Client: Which surface of the target does the binder cover?

Consultant: The target is a tyrosine recombinase from Enterobacteriaceae, perhaps one domain of it. The binder, an antibody Fv, covers a loop near the target's start and the helix faces beside it. The loop offers acidic, polar and greasy side chains; the helices add greasy patches edged with acids. Everything said here about structure and binding is a structure model's reasonable guess, not a measurement.

Client: These are the sequences I have, each chain numbered straight through from its first residue.
Target: MNRLLDIDINDPLAVRDRAMLEVMYGAGLRLSELVGLDIKHLDLESGEVWVMGKGSKERRLPIGRNAVAWIEHWLDLRDLFGSEDDALFLSKLGKRISARNVQKRFCRMGHQTRAE
Starting binder, HC then LC: VH: EVQLVESGAEVKKPGASVKVSCKASGYTFTSYGMHWVRQAPGQRLEWMGWINPGYGFIKYSQKFQDRVTITRDTSASTAYMELSSLRSEDTAIYYCARVDLTLKSGNSLSDYEAKVYWGQGTLVTVSS VL: QSALTQPASVSGSPGQSITISCTGTSSDIGRRNYVSWFQQHPGKAPKLMLYDVSKRSSGVSSRFSGSKSGNTASLTISGLQAEDEADYYCSSDITYIGGVFGGGTKLTVL

Backbone model:
């Protein structure tokens, strides 16, 4: 990702959106794979994310240091939501964010998503 | 100019409740979280809780969670902290505070500035 | 979350350097870089001096520096001056104020 993103880091959901963008770009995820991520699918020490691919095969994908930093920041903010949901990325209601919501958020930020 | 103006000093009896207000101006109230911190005379700072006024997310200190209620009125740009079942040890100055983070270089999380704005403090005295 | 441990007091003479420690756990200070330091003069609200371990808030003198090793963060004040006499509090939280403050350290300038 080579473009400056103008976000307000005081807004916890803007930080979430930036972390989602970094992960999706960095690992080349489809939108359905992004919203399906749980916290347990992260290996931040190794800089990797785990996704379930076609045929129920696990794929371990690298993510960059910048993506790790944004995910760590989001995870700390996520604790403020008090959610018991396993989803890595939450809606403002504290539940797994929908693919449609992500698409709308990314479009507003000037990014296209790869829906499948 | 960012300002946090708290309600005036209060004198209360044990067992009563107090509600301190914090009116914000000079910025978009719903974009920034607001903390409540108290300090009894000669004592340490104690964090009481936090609210994100835009989303309504609230976190309470474990110590105060059974007696404190934090709310806001977004149309009035005002946050509130209510402490119930007051005791003499609740005599303290109560502060609201807001953190402002500004990215200096657009895309880097490591390159930002932090500022903290404080209300003037509200003295609450609890005596029989 | 556990309380952060600070010495109750420290003292120094003008021109000296002093260090105030703030010890927590691996889950607060050890694993995170959200350590903040606040200065408080009598009768006034606290002032943010340092955040993210070592970053100075706007307008804070370069005499104030911060570091972290393991579960302990440190605030160092060099070239100690009379106006540095105050209470100092650490905090370790992404919101910089939230969670738990350290117990505070009274700095006396002799």
């Amino acid at each position: 990702m080579n473009r400056l993103l103008d976000i307000d880091i005081n807004d916890p959901l803007a930080v979430r959106d930036r972390a989602m963008l970094e992960v999706m770009y960095g690992a080349g995820l489809r939108l359905s794979e992004l919203v399906g991520l749980d916290i347990k699918h992260l290996d931040l020490e190794s800089g990797e994310v785990w996704v379930m691919g076609k045929g129920s095969k696990e794929r371990r994908l690298p993510i960059g240091r910048n993506a790790v930093a944004w995910i760590e920041h989001w995870l700390d903010l996520r604790d403020l939501f008090g959610s018991e949901d396993d989803a890595l990325f939450l809606s403002k209601l504290g539940k797994r964010i929908s693919a449609r919501n992500v698409q709308k958020r990314f479009c507003r930020m000037g990014h296209q998503t790869r829906a499948e | 100019e960012v300002q946090l103006v708290e309600s005036g000093a209060e004198v209360k009896k044990p067992g009563a409740s107090v509600k301190v207000s914090c009116k914000a101006s000079g910025y978009t109230f719903t974009s920034y979280g607001m903390h409540w911190v108290r300090q009894a005379p000669g004592q340490r700072l104690e964090w009481m809780g936090w609210i994100n006024p835009g989303y309504g997310f609230i976190k309470y200190s474990q110590k105060f969670q059974d007696r404190v209620t934090i709310t806001r009125d977004t149309s009035a740009s005002t946050a509130y902290m209510e402490l119930s079942s007051l005791r003499s040890e609740d005599t303290a100055i109560y502060y609201c505070a807001r953190v402002d983070l500004t990215l200096k270089s657009g895309n880097s999380l490591s390159d930002y500035e932090a500022k903290v704005y404080w209300g003037q403090g509200t003295l609450v005295t609890v005596s029989s | 979350q556990s309380a952060l441990t600070q010495p109750a007091s420290v003292s120094g003479s003008p021109g000296q350097s002093i260090t105030i420690s703030c010890t927590g756990t691996s889950s607060d200070i050890g694993r995170r870089n959200y350590v903040s330091w606040f200065q408080q003069h009598p009768g006034k609200a606290p002032k943010l001096m340092l955040y993210d371990v070592s970053k100075r808030s706007s307008g804070v003198s370069s005499r104030f520096s911060g570091s972290k090793s393991g579960n302990t963060a440190s605030l160092t004040i060099s070239g100690l001056q009379a106006e540095d006499e105050a209470d100092y509090y650490c905090s370790s939280d992404i919101t910089y104020i939230g969670g738990v403050f350290g117990g505070g350290t009274k700095l006396t300038v002799l």

Consultant: In the starting model, HC Y55 hydrogen-bonds to target D11, HC L101 and L103 pack on I9, HC L109 covers A69, W70 and H73, and LC R32 forms a salt bridge with D76.

Client: HC N52 sits in the second heavy-chain loop and only grazes target P12. If we introduced N52Y, should we expect the binder to improve?

Consultant: Yes, improvement is predicted, and N52Y joins the incumbent. Y52 packs on D11 and P12, probably because a broad aromatic ring covers a proline better than a small polar side chain does.

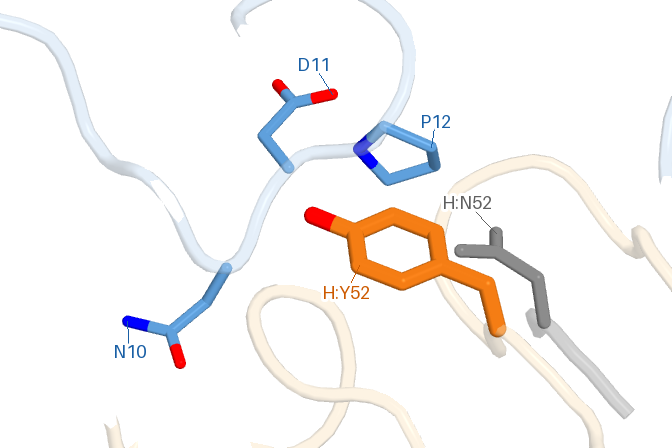
HC N52Y beside target N10, D11 and P12, with the old side chain gray, the new one orange and the target's residues blue. Here and below, any dashes link polar atoms that lie close in one sampled model; a bond that most other predictions lack is treated as absent in the text.

Client: LC R31, in the first light-chain loop, forms a salt bridge with target E72. What is the expected affinity change for the R31M variant?

Consultant: None to speak of, so the incumbent keeps R31. M31 gives up the salt bridge and merely grazes E45. Losing a charge pair at no predicted cost suggests that this one contributes little.

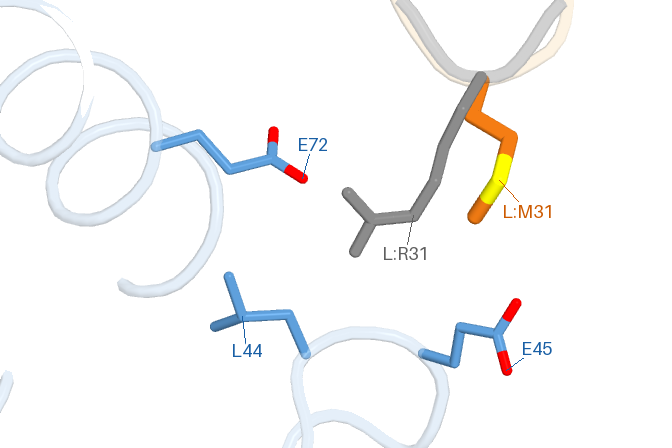
LC R31M with target L44, E45 and E72.

Client: Staying with LC R31 and its salt bridge to E72, is R31Y bad news for the binding of the binder?

Consultant: No, it's good news in the predictions, and the incumbent now carries Y31. The tyrosine packs on D76 and hydrogen-bonds to it, while neighboring LC R32 picks up a salt bridge with E72. A likely reason is that tyrosine brings both a ring and a polar hydroxyl, where methionine has neither.

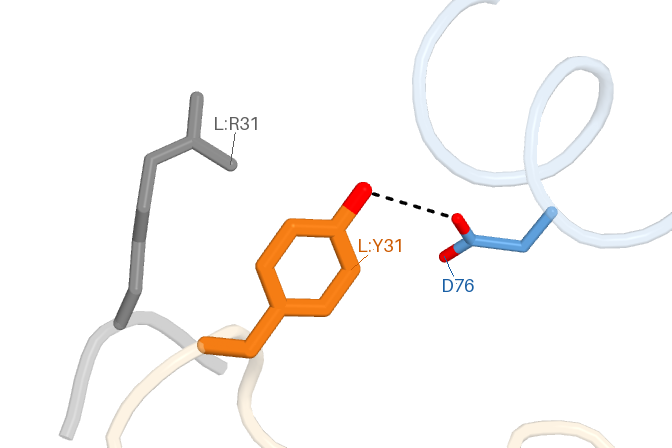
LC R31Y near target D76, with the old binder laid onto the new pose.

Client: Next, four substitutions together: HC Y55E + HC L101V + LC Y31F + LC I94E. Y55 hydrogen-bonds to D11 and packs on D11, P12 and L13; L101 packs on I9 and makes a backbone hydrogen bond to N10; Y31 packs on and hydrogen-bonds to D76; I94, in the third light-chain loop, packs on H73, D76 and L77. Should we expect the binder to improve?

Consultant: No, expect a steep decline; the incumbent stands. The model settles on no reliable pose, so there are no new contacts to read. Two new acids facing a surface that holds D11 and D76 are a plausible cause, but the variant can't divide the blame among its four changes.

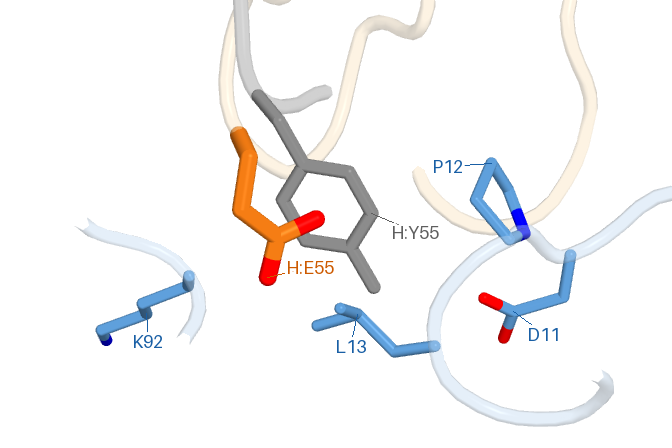
HC Y55E, one of the four substitutions, with target D11, P12, L13 and K92.

Client: HC S110 lies in the long third heavy-chain loop and has no steady contact with the target. What is the expected affinity change for S110N?

Consultant: None to speak of, and the incumbent keeps S110. N110 finds no steady contact either, which fits the flat prediction.

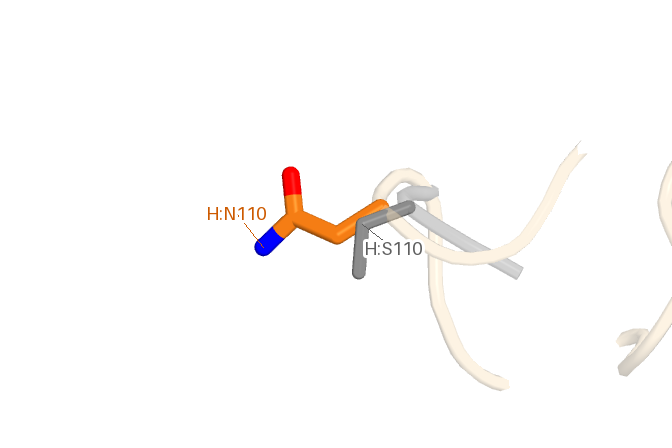
HC S110N, with no target residue close enough to be drawn.

Client: Now HC D100E + K104T + L109P + S110N, all in that same loop. D100 grazes N10, K104 and S110 touch nothing steadily, and L109 packs on A69, W70 and H73. Is this variant bad news for binding?

Consultant: No, it's good news as predicted, and all four substitutions enter the incumbent. P109 keeps the contacts of L109, E100 still grazes N10, T104 stays clear of the target, and N110 now brushes A69. Elsewhere, HC N107 gains a backbone hydrogen bond to W70, and LC Y96 and I97 pack on L77, while LC I94 loses D76. Proline's rigidity may help shape the loop, but the gain can't be assigned to it; S110N alone is predicted neutral.

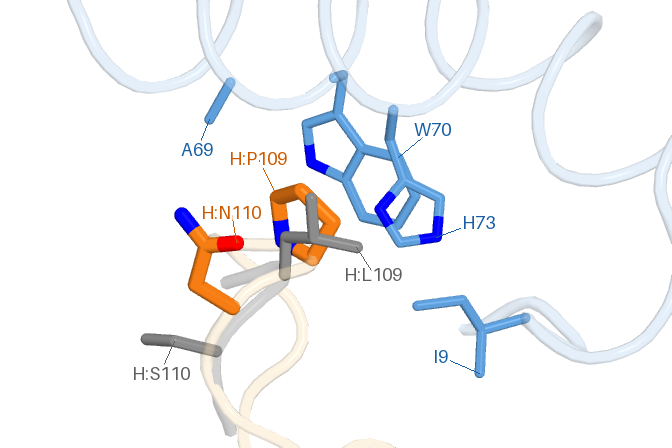
HC L109P and S110N with target I9, A69, W70 and H73.

Client: Take HC Y55S + HC L103R + LC Y34S + LC Y96S. Y55 holds D11 by a hydrogen bond and packs on P12, L13 and K92; L103 packs on I9; Y34 hydrogen-bonds to H73 and D76; Y96 packs on H73 and L77. Should we expect improvement?

Consultant: No, expect a decline, with the incumbent unchanged. S55 and S96 only graze their old partners, and S34 has no steady contact. R103 still packs on I9, and adds W70, but lies close to the like-charged R18. The loss of three aromatic side chains probably matters, though no single change can be blamed.

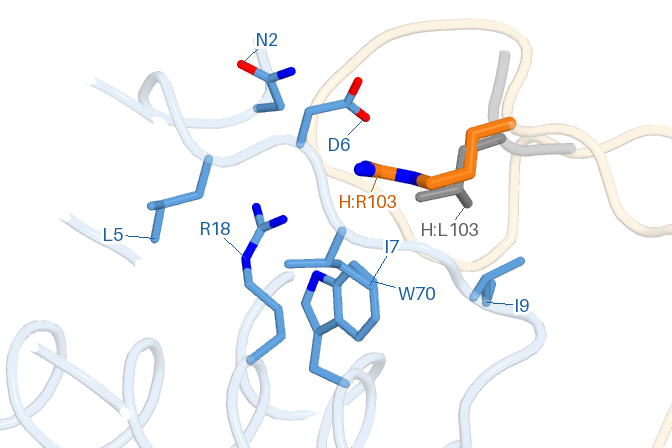
HC L103R, one of the four substitutions, among target residues including I9, R18 and W70.

Client: LC R32 now packs on E72, hydrogen-bonds to its backbone and forms a salt bridge with D76. What is the expected affinity change for R32Y?

Consultant: A decrease, so R32 stays in the incumbent. Y32 barely reaches D76, and neighboring Y31 loses its hydrogen bond to D76. The likely reason is charge: neutral tyrosine can't replace arginine's salt bridge.

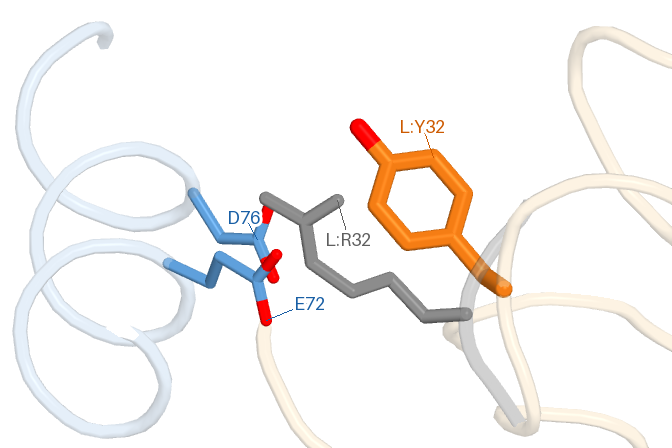
LC R32Y with target E72 and D76.

Client: HC Y52 packs on N10, D11 and P12. Is Y52M bad news for the binding of the binder?

Consultant: Yes, it's bad news according to the model, and the incumbent keeps Y52. M52 holds P12 but loses N10 and D11, although HC F57 gains L13. Methionine is greasy yet lacks the aromatic ring and hydroxyl, which probably explains the loss.

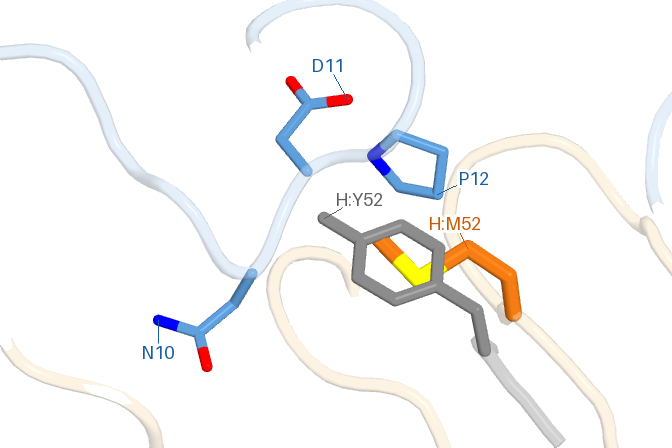
HC Y52M with target N10, D11 and P12.

Client: Consider HC S31T + Y32D + F57G + L103Y. S31 grazes D8 and N10, Y32 packs on N10, F57 packs on P12, L80, F81 and K92, and L103 packs on I9. Should we expect the binder to improve?

Consultant: No, a severe decline is predicted, and the incumbent is untouched. Again no dependable pose emerges, so the new contacts are unknown. Glycine has no side chain to replace F57's broad greasy contact, a plausible contributor, but the four effects can't be separated.

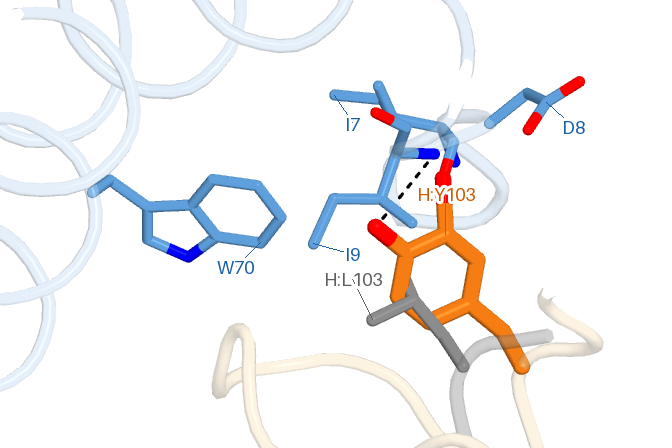
HC L103Y, one of the four substitutions, with target I7, D8, I9 and W70.

Client: What is the expected affinity change for HC Y52F + N107S + P109L together with LC Y96L? Y52 packs on N10, D11 and P12; N107 makes its backbone hydrogen bond to W70; P109 covers A69, W70 and H73; Y96 packs on H73 and L77.

Consultant: A decrease, so none of the four is adopted. F52 keeps D11 and P12 but loses N10. The backbone bond at 107 moves to N66, L109 retains all three contacts of P109, and L96 has no steady contact. The lost contacts at 52 and 96 may contribute, though small gains and losses elsewhere blur the picture.

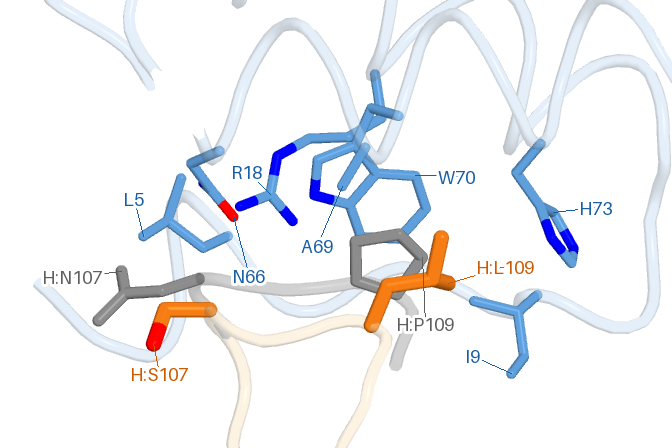
HC N107S and P109L with target residues including N66, A69, W70 and H73.

Client: HC S108, beside N107, grazes N66 and W70. Is S108P bad news for binding?

Consultant: Yes, it's bad news as modelled, and S108 remains. P108 only grazes N66 and A69. N107 trades its backbone bond to W70 for a hydrogen bond to R18, and LC Y96 loses L77. Proline restricts the backbone, so it probably disturbs the loop more than its own contacts.

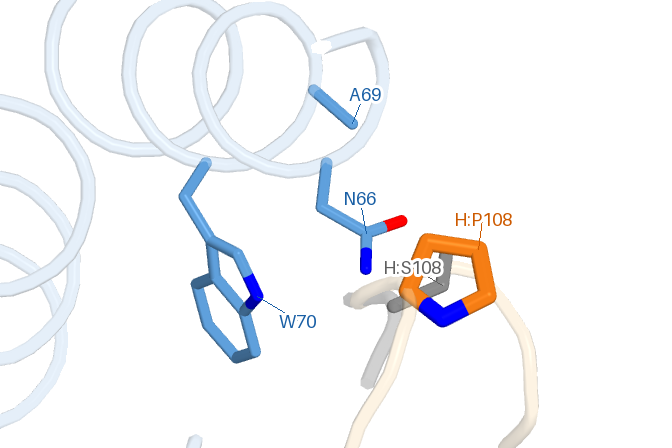
HC S108P with target N66, A69 and W70.

Client: Back to LC R32, with its salt bridge to D76 and its hold on E72. If we introduced R32E, should we expect improvement?

Consultant: No, expect a decline; the incumbent keeps R32. E32 sits close to D76 with the same negative charge, and Y31 again loses its hydrogen bond there. Repulsion in place of attraction is the likely reason.

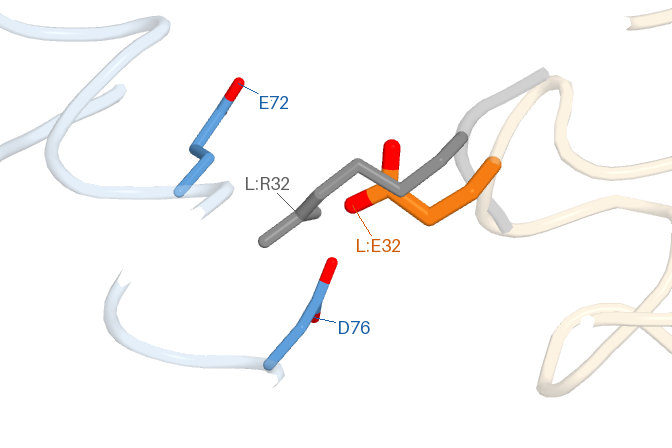
LC R32E with target E72 and D76.

Client: HC Y32, in the first heavy-chain loop, packs on N10. What is the expected affinity change for Y32T?

Consultant: None to speak of, so Y32 stays. T32 still packs on N10; LC Y96 gains D76 while HC F57 loses K92. The retained contact suggests that a full aromatic ring isn't essential here.

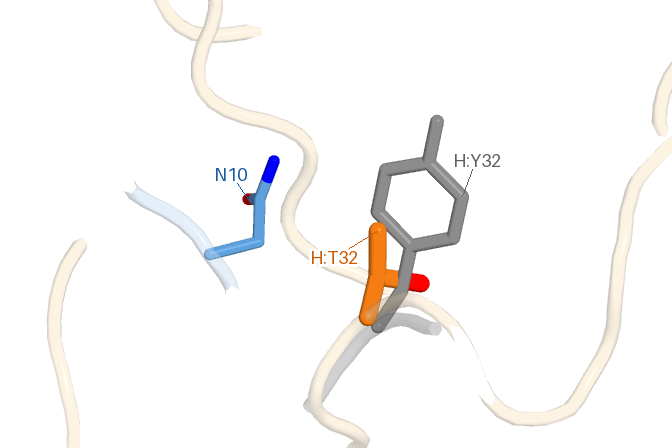
HC Y32T with target N10.

Client: Which design stands as the overall best?

Consultant: The incumbent with HC N52Y + D100E + K104T + L109P + S110N and LC R31Y. It is predicted to bind far better than the starting design, though whether it binds at all is unknown.
Final binder, HC then LC: VH: EVQLVESGAEVKKPGASVKVSCKASGYTFTSYGMHWVRQAPGQRLEWMGWIYPGYGFIKYSQKFQDRVTITRDTSASTAYMELSSLRSEDTAIYYCARVELTLTSGNSPNDYEAKVYWGQGTLVTVSS VL: QSALTQPASVSGSPGQSITISCTGTSSDIGYRNYVSWFQQHPGKAPKLMLYDVSKRSSGVSSRFSGSKSGNTASLTISGLQAEDEADYYCSSDITYIGGVFGGGTKLTVL

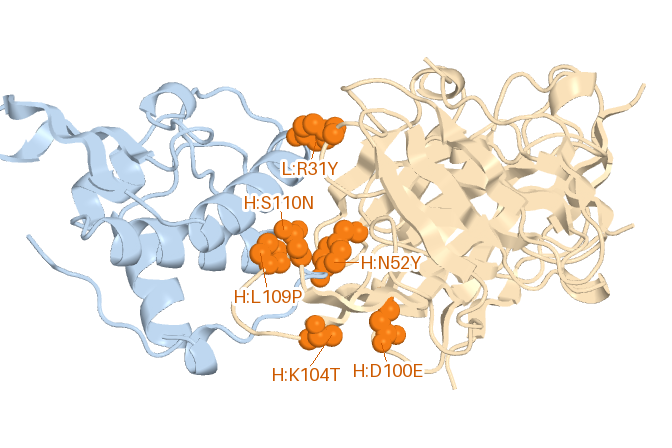
The whole final complex, target pale blue and binder pale orange, with side chains that differ from the start as orange spheres.

Client: What does this target want from a binder?

Consultant: The predictions favor a positive charge at LC 32, facing E72 and D76: both the neutral and the acidic replacement are expected to weaken binding. They favor tyrosine at LC 31, beside D76, and at HC 52, over N10, D11 and P12, where methionine falls short.

Other lessons are less certain because the substitutions came in groups. Keeping tyrosine at HC 55, LC 34 and LC 96, and phenylalanine at HC 57, looks prudent, as does a greasy residue at HC 103 against I9. At HC 109, proline and leucine both cover A69, W70 and H73, so the advantage of proline is unproven.

HC 32 tolerates threonine, and HC 110 accepts serine or asparagine. What to avoid is clearest at two places: an acid at LC 32, and proline at HC 108. New acids near D11 or D76 also look risky, though at HC 55 and LC 94 they were only tried together.